# Fitting a minibinder to a Schaalia DUF2017 protein

The binder covers a mostly helical surface of its target, a DUF2017 family protein from Schaalia. Exposed leucines, methionines and aromatic rings lie there among charged and polar side chains. The binder has 68 residues arranged in three helices.

Target sequence: MLGEFRRSVGGYTTSISSDLNHLLRRLMNETLGILDEPAPLSEIVVAVTEPELTRESPDSPTLSRLLPDMSEDNDTAMELRALTEDYLRAEKSDRIRCVLDQLEEISQAGTTKIFVHHEAVWEWLSALNDMRLVLAEELHIVTDDDAERVHQRAQRGDNSRETMMSVVYECVTWWQDSLLQAMQAGMK

Starting binder sequence: MDFEKILEELKKSLKNATEEQLKEIFKEFLKLWDVFSPDPYHSPFYEKLKEVFKEILEAYKELRKKKK

Here is the predicted structure of the unmutated complex.
Amino acid sequence: MLGEFRRSVGGYTTSISSDLNHLLRRLMNETLGILDEPAPLSEIVVAVTEPELTRESPDSPTLSRLLPDMSEDNDTAMELRALTEDYLRAEKSDRIRCVLDQLEEISQAGTTKIFVHHEAVWEWLSALNDMRLVLAEELHIVTDDDAERVHQRAQRGDNSRETMMSVVYECVTWWQDSLLQAMQAGMK
Amino acid sequence: MDFEKILEELKKSLKNATEEQLKEIFKEFLKLWDVFSPDPYHSPFYEKLKEVFKEILEAYKELRKKKK
């Protein structure tokens, strides 16, 4: 289903089955819709654009997960959000789109092997982490006990949506970790 | 890849940073944040990232005061 990331000349190699490729591309397109979707034309606000000194967390639970507070102090978190959120949102969208394009390319070629160039490794790490965060919100993962619940659910083998999402969360978590490990092993 | 060393080098670069240098440090730091933002795990590295955000914000505020 997923191949372990392995260091190779100029980057890293992995593989993905066609079924999981399709599922991840759907998840990535949904996430891009959340990150990029322009306001509906009927709700387009002619913006009063001004520099922000502070900004509150977004109302969307998924966006709040993708763009978490950067401090436990509320005033500090609001100041950091005003400085960073537009940049981070654009960067996340660009990185997910880059990975999505690669997944679409191998799907159209009917192949499973992926080469991640060393210049693209951060894009892959970021995109995979964002997929984990979106799935974590869908699965209501907040604590270590929740993560254990999801781990146990993934072992059930029933056909429920929650079991399928639990399996995908575990797979993507393992997949990202294998890339991090491959990057670190090359230091020796 | 030694992520702890990368973080410490970014922290050292904050000292006496110009506005343009601070923006570049911020962008590099945000790459680490974007990868190590663990949703169910509060890893020690993630907590270190939060502490560095406070240092970056303070440096930014000092530059804004001097600009005015």

All structures and binding changes described here are computed predictions, not laboratory observations. Each design makes one or more swaps in the working design, meaning the best binder so far, and is compared with it.

## Design 1: L30M

Q: Binder Leu30, in helix 2, rests against target Thr84, Tyr87 and Leu88. How would binding shift with L30M?

A: It would likely weaken. Met30 keeps only the Leu88 contact, and binder Lys27, Trp33 and Asp34 also lose packing. Branched leucine may fill this patch better than a slender, flexible methionine. Leu30 stays.

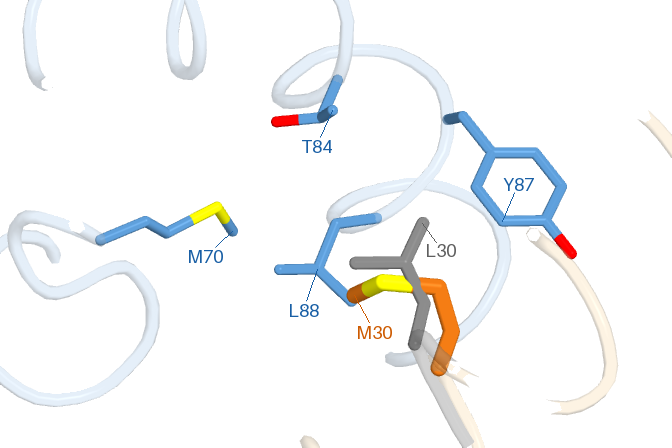
L30M, with the old side chain in gray, the new one in orange, and target Met70, Thr84, Tyr87 and Leu88 in blue. Only one of the repeated predictions is pictured each time, with dashes for its possible hydrogen bonds; the text counts only contacts that most of the models share.

## Design 2: F26L

Q: Binder Phe26, in helix 2, touches target Leu83 and Thr84. Is F26L an improvement over the working design?

A: Yes, a predicted improvement. Leu26 keeps both partners, so a smaller hydrophobic side chain may simply fit more comfortably. Changes elsewhere are mixed: binder Met1 gains contact with target Trp122, for example, while binder Asp39 loses its salt bridge to target Arg132. F26L is carried forward.

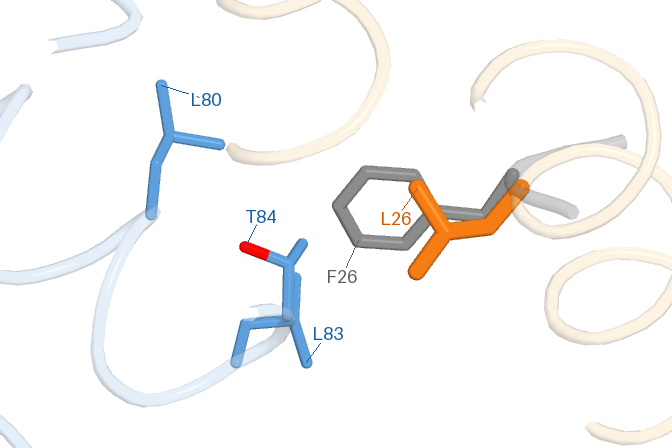
F26L beside target Leu80, Leu83 and Thr84.

## Design 3: P40R

Q: Binder Pro40, in the loop between helices 2 and 3, only grazes target Val142. Does P40R improve binding, or is it a liability?

A: Neither; it is predicted to be neutral. Arg40 forms a salt bridge with target Asp177 and hydrogen bonds to Gln176 and the Thr173 backbone. It also lies against target Arg132, where repulsion between positive charges may cancel those gains. Pro40 stays.

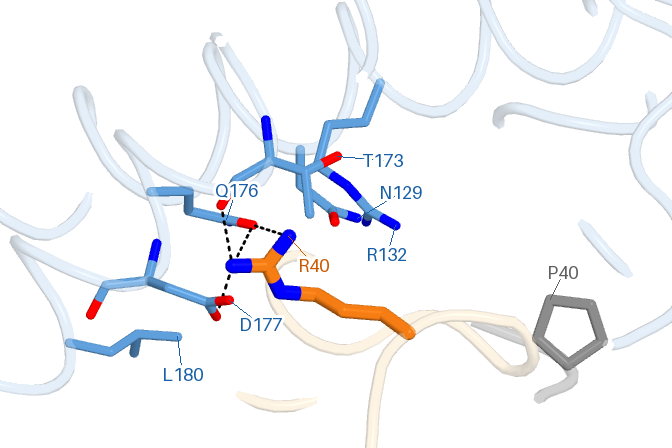
P40R near target Arg132, Thr173, Gln176 and Asp177, with the old binder overlaid on the new pose.

## Design 4: F53L

Q: Binder Phe53, in helix 3, sits against target Met70 and Leu80. How would binding shift with F53L?

A: It would probably not shift. Leucine reaches the same partners, suggesting that this patch needs hydrophobic contact more than an aromatic ring. The working design keeps Phe53.

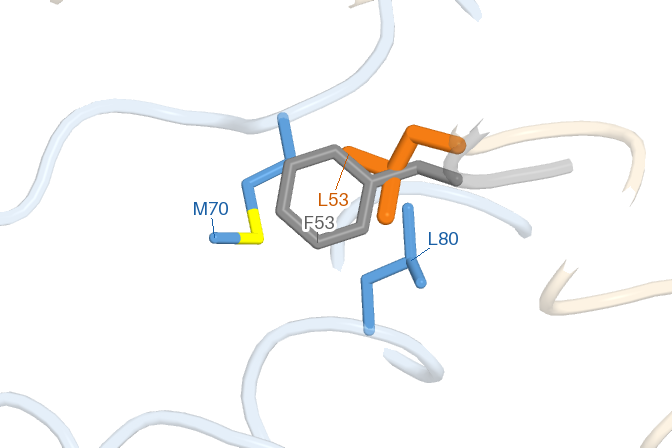
F53L beside target Met70 and Leu80.

## Design 5: D34Q+P38G+Y41I

Q: Binder Asp34, in helix 2, forms salt bridges with target Lys92 and Arg95, hydrogen bonds to Ser126 and Asn129, touches Leu88 and lies near Asp130. In the binder's loop, Pro38 brushes target Asn129 and Leu133, while Tyr41 meets target Ile141, Thr143, Asp144 and Ala147. Is D34Q+P38G+Y41I an improvement?

A: No, it is predicted to be on par. Gln34 keeps only the Leu88 contact and the backbone hydrogen bond to Asn129, and Gly38 and Ile41 hardly reach the target. Gains elsewhere, including a salt bridge from binder Asp39 to target Arg132, may compensate. None of these swaps is kept.

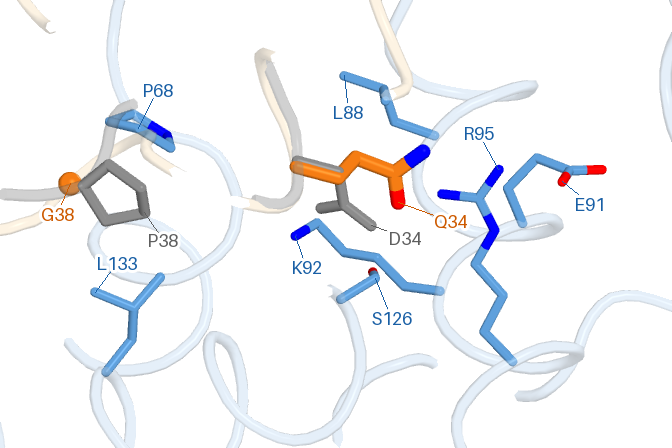
D34Q and P38G among target Pro68, Leu88, Lys92, Arg95, Ser126 and Leu133.

## Design 6: D34M

Q: Binder Asp34 pairs with target Lys92 and Arg95 and sits close to the negatively charged target Asp130. Does D34M improve binding, or is it a liability?

A: It improves predicted binding. Met34 gives up the salt bridges but lies along target Leu88, Glu91, Lys92 and Arg95, keeping the backbone hydrogen bond to Asn129. Long charged side chains have carbon stems that offer a surface for hydrophobic packing. Relief from Asp130 may help too, although glutamine also removes the charge and brings no net gain alongside its companion swaps. D34M is carried forward.

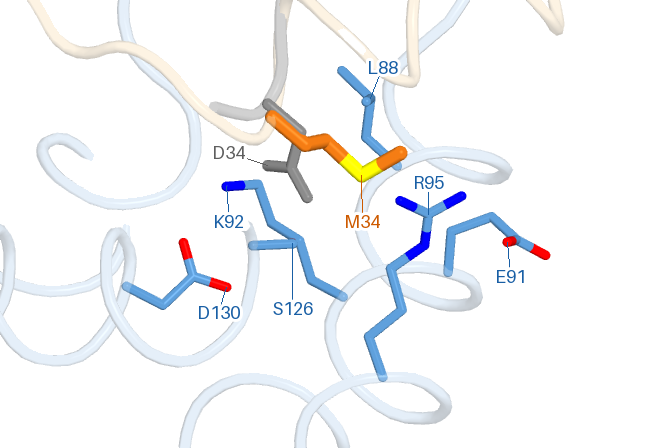
D34M among target Leu88, Glu91, Lys92, Arg95, Ser126 and Asp130.

## Design 7: F45M

Q: Binder Phe45, in helix 3, has no lasting contact with the target. How would binding shift with F45M?

A: Probably not at all. Methionine finds no steady partner either, which likely explains the indifference. Phe45 stays.

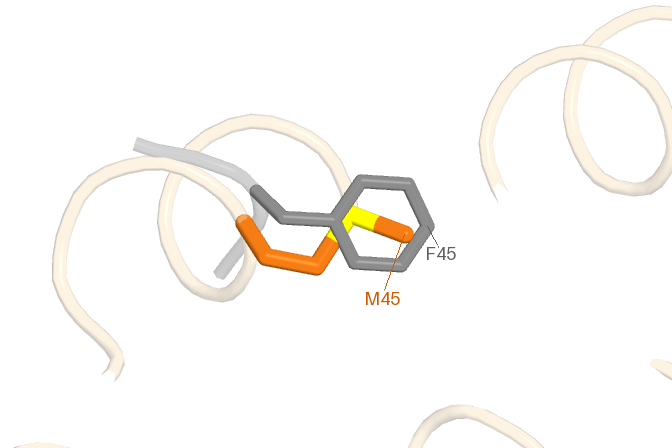
F45M, with no target residue near enough to draw.

## Design 8: E19Q+S37G+P40R

Q: Binder Glu19, in helix 2, does not engage the target. In the binder's loop, Ser37 hydrogen bonds to target Arg132 and touches Leu133, while Pro40 now meets target Asp144. Is E19Q+S37G+P40R an improvement?

A: No, the prediction puts it level with the working design. Gln19 and Gly37 make no stable contacts, and Arg40 again bonds to target Gln176 and Asp177 while pressing against Arg132. Gains and losses may balance. The swaps are set aside.

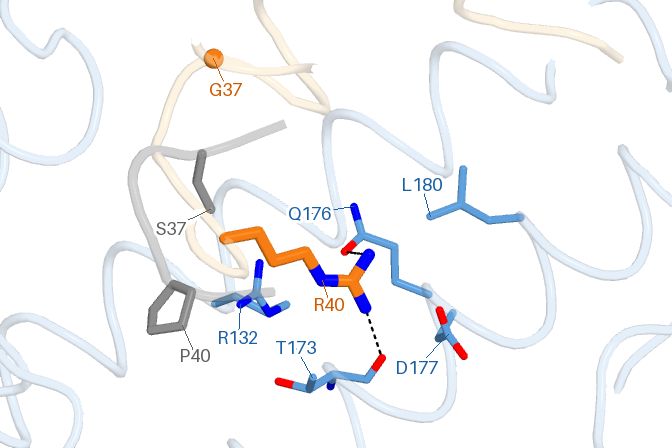
P40R and S37G near target Arg132, Gln176 and Asp177, with the old binder overlaid on the new pose.

## Design 9: K31Y+P40R+L57Y

Q: Binder Lys31, in helix 2, lies on target Trp122, and loop residue Pro40 meets target Asp144. Binder Leu57, in helix 3, touches target Thr76, Glu79 and Leu80. Does K31Y+P40R+L57Y improve binding, or is it a liability?

A: It is a predicted liability. Tyr31 leaves Trp122 for target Arg95, and binder Met1 loses its hold on target Trp122 and Met183. Arg40 turns to target Ala147 and Glu148, while Tyr57 keeps leucine's partners and adds a hydrogen bond to Glu79. Lost packing around Trp122 is a plausible cause, but no single swap can be blamed. None is kept.

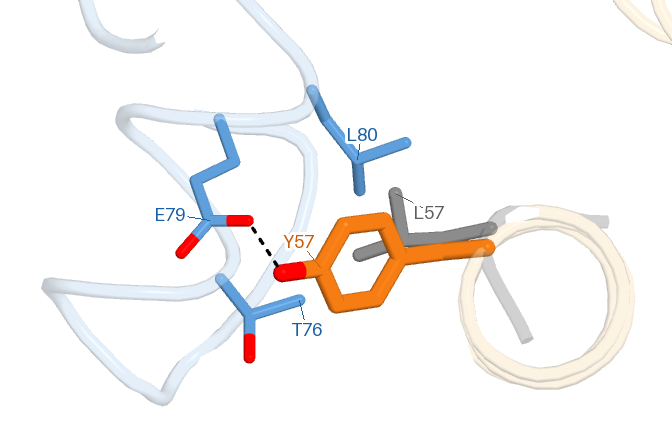
L57Y beside target Thr76, Glu79 and Leu80.

## Design 10: K31R+D39N+H42Y

Q: Binder Lys31 lies on target Trp122. In the binder's loop, Asp39 forms a salt bridge with target Arg132, and His42 hydrogen bonds to target Gln176. How would binding shift with K31R+D39N+H42Y?

A: It would probably strengthen. Arg31 stays on Trp122, and Asn39 rests against Arg132 and takes over the bond to Gln176. Tyr42 touches target Leu180 and hydrogen bonds to Asp177 and Gln181. A ring tipped with a hydroxyl seems suited to that mixed surface, though the credit cannot be divided among the swaps. All three are carried forward.

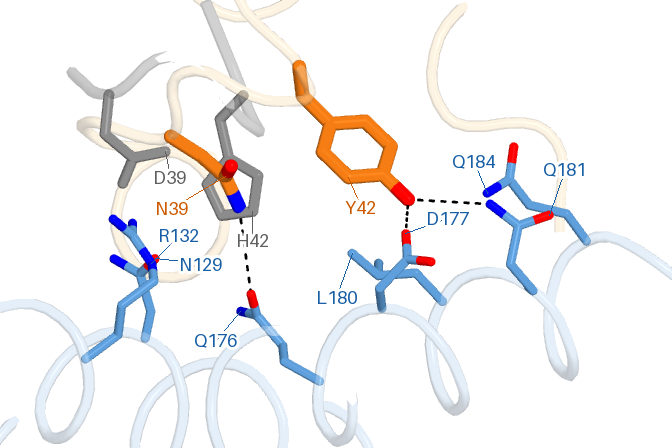
H42Y and D39N near target Arg132, Gln176, Asp177, Leu180 and Gln181.

## Design 11: V35S

Q: Binder Val35, in helix 2, nestles against target Trp122 and Leu125 and makes a backbone hydrogen bond to Gln176. Is V35S an improvement?

A: No, it is a predicted step backward. Ser35 keeps these contacts, but a small polar side chain probably covers the hydrophobic patch poorly. The binder's loop also loses hydrogen bonds to target Gln176 and Asp177 and its contact with Thr173. Val35 stays.

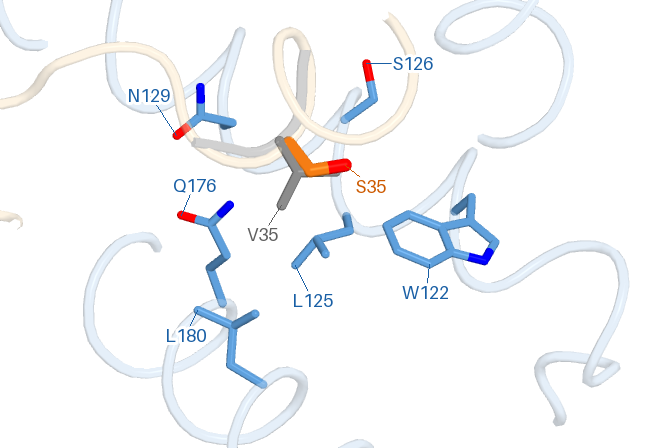
V35S among target Trp122, Leu125, Gln176 and Leu180.

## Design 12: Y60W

Q: Binder Tyr60, in helix 3, leans on target Leu83. Does Y60W improve binding, or is it a liability?

A: Neither; the computed effect is neutral. Trp60 also reaches only Leu83, so the larger ring seems to add little. Binder Lys27 loses contact with target Tyr87 at no evident cost. Tyr60 stays.

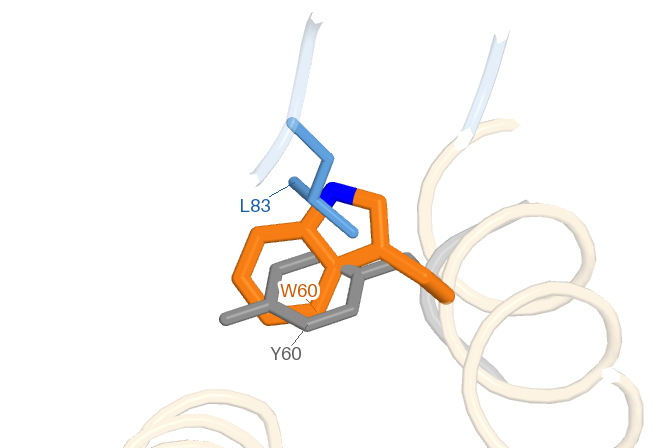
Y60W beside target Leu83.

## Design 13: F36R

Q: Binder Phe36, at the end of helix 2, covers target Leu180. How would binding shift with F36R?

A: It would likely weaken. Arg36 only skims target Asn129 and Leu180, the binder changes position, and its Met1 comes away from target Trp122 and Met183. A charged, flexible side chain is probably a poor substitute for a hydrophobic ring that helps seat the binder. Phe36 stays.

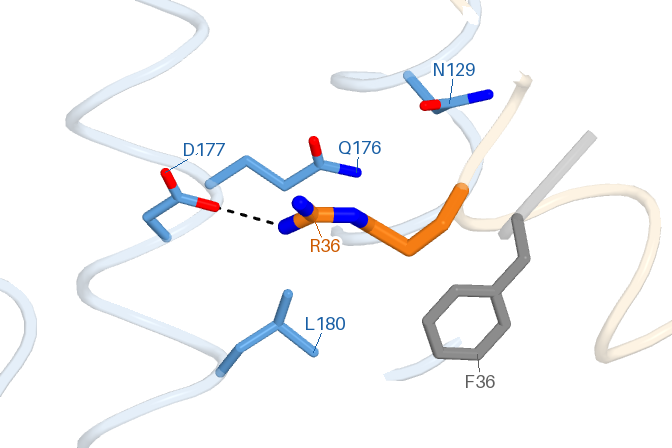
F36R near target Asn129, Gln176, Asp177 and Leu180.

## Design 14: K11R

Q: Binder Lys11, in helix 1, has no regular partner on the target. Is K11R an improvement?

A: No, it is expected to bind about as well. Arginine keeps the positive charge and likewise stays out of the interface. Lys11 is retained.

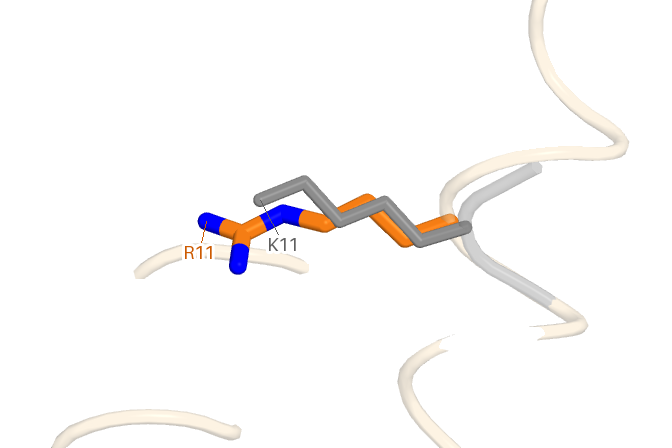
K11R, with no target residue close enough to show.

## Design 15: I6E

Q: Binder Ile6, also in helix 1, makes no sustained target contact. Does I6E improve binding, or is it a liability?

A: Neither, according to the prediction. Glutamate does not engage the target either, which may be why such different chemistry is tolerated. Ile6 stays.

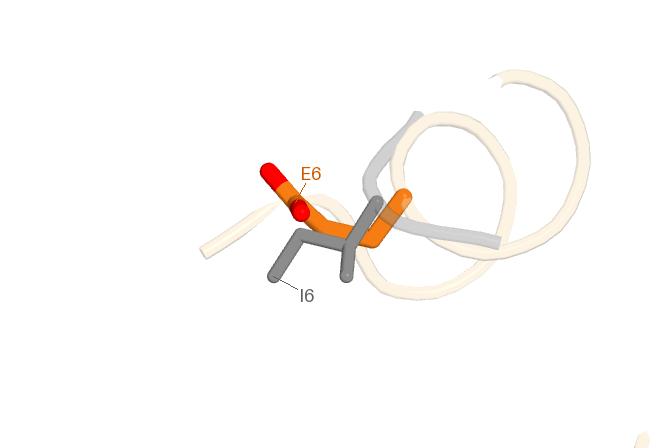
I6E, with no target residue within drawing range.

## Design 16: L63I

Q: Binder Leu63, in helix 3, lies outside the interface. How would binding shift with L63I?

A: It would probably hold steady. Isoleucine moves a branch in the side chain and picks up no target contact. Leu63 stays.

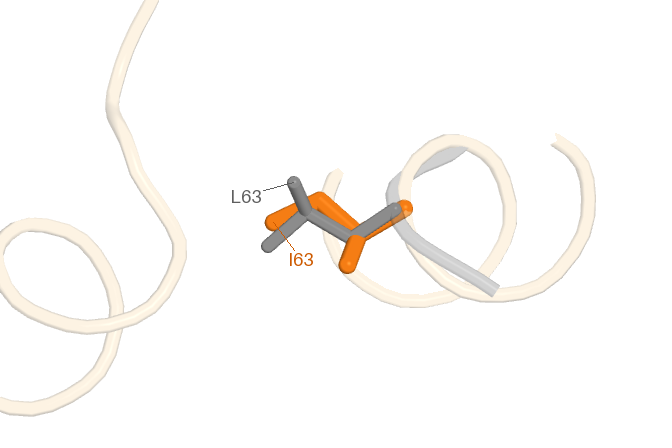
L63I, with no target residue near enough to appear.

## Design 17: E47I

Q: Binder Glu47, in helix 3, sits near the like-charged target Glu72. Is E47I an improvement?

A: No, predicted binding is on par. Ile47 removes the pairing of negative charges but forms no steady contact. Any repulsion was perhaps already screened by water. Glu47 stays.

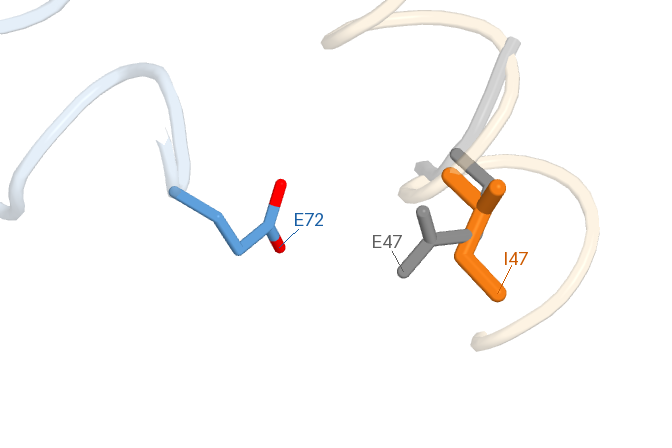
E47I near target Glu72.

## Design 18: L26Q+L30R+P38L

Q: In helix 2, binder Leu26 and Leu30 together cover target Leu83, Thr84, Tyr87 and Leu88. The binder's loop residue Pro38 touches target Pro68 and Leu133 and makes a backbone hydrogen bond to Arg132. Does L26Q+L30R+P38L improve binding, or is it a liability?

A: It is a severe liability, with far worse predicted binding. The binder cannot be placed reliably on the target, so no new contacts are available to explain the result. Polar and charged side chains may spoil the largely hydrophobic patch, and losing proline may loosen the loop, but their effects cannot be separated. The swaps are dropped.

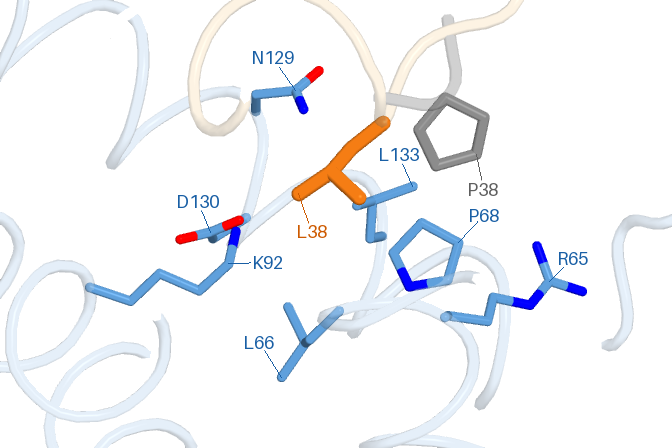
P38L with target Arg65, Pro68, Asn129 and Leu133.

## The best design: F26L+K31R+D34M+D39N+H42Y

Design 10, which also carries the swaps from designs 2 and 6, is the best overall. It is predicted to bind far better than the starting binder, and its interface is modelled with confidence.

Final binder sequence: MDFEKILEELKKSLKNATEEQLKEILKEFLRLWMVFSPNPYYSPFYEKLKEVFKEILEAYKELRKKKK

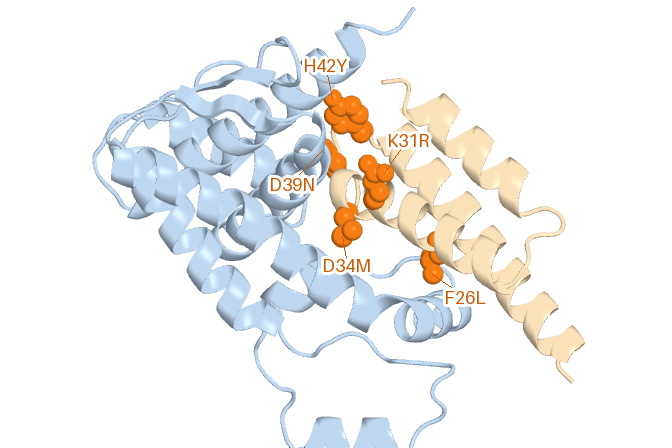
The whole final complex, with the target in pale blue, the binder in pale orange, and side chains that differ from the start as orange spheres.

## What this target wants

The predictions favor a hydrophobic face on binder helix 2. Leucines at 26 and 30 cover the target patch from Leu83 to Leu88, and methionine at 34 does better than aspartate among target Glu91, Lys92 and Arg95. Binder Val35 and Phe36 cover target Trp122, Leu125 and Leu180, with binder Met1, Phe3, Arg31 and Leu32 also gathered around Trp122.

In the binder's loop, the favored combination, tested together with Arg31, has uncharged hydrogen-bonding side chains: Asn39 and Tyr42, facing target Gln176, Asp177 and Gln181. Helix 3 adds packing from binder positions 53, 57 and 60, with leucine tolerated at 53 and tryptophan at 60. Binder Lys50 and Lys61 form salt bridges with target Glu72 and Glu79, though no swap tests their value.

The predictions argue against methionine at binder position 30, serine at 35 and arginine at 36, and against the combinations K31Y+P40R+L57Y and especially L26Q+L30R+P38L. They show no benefit from placing arginine beside target Arg132 or from the swaps tried outside the interface. Above all, they favor keeping the hydrophobic contacts of helix 2 nonpolar and closely fitted.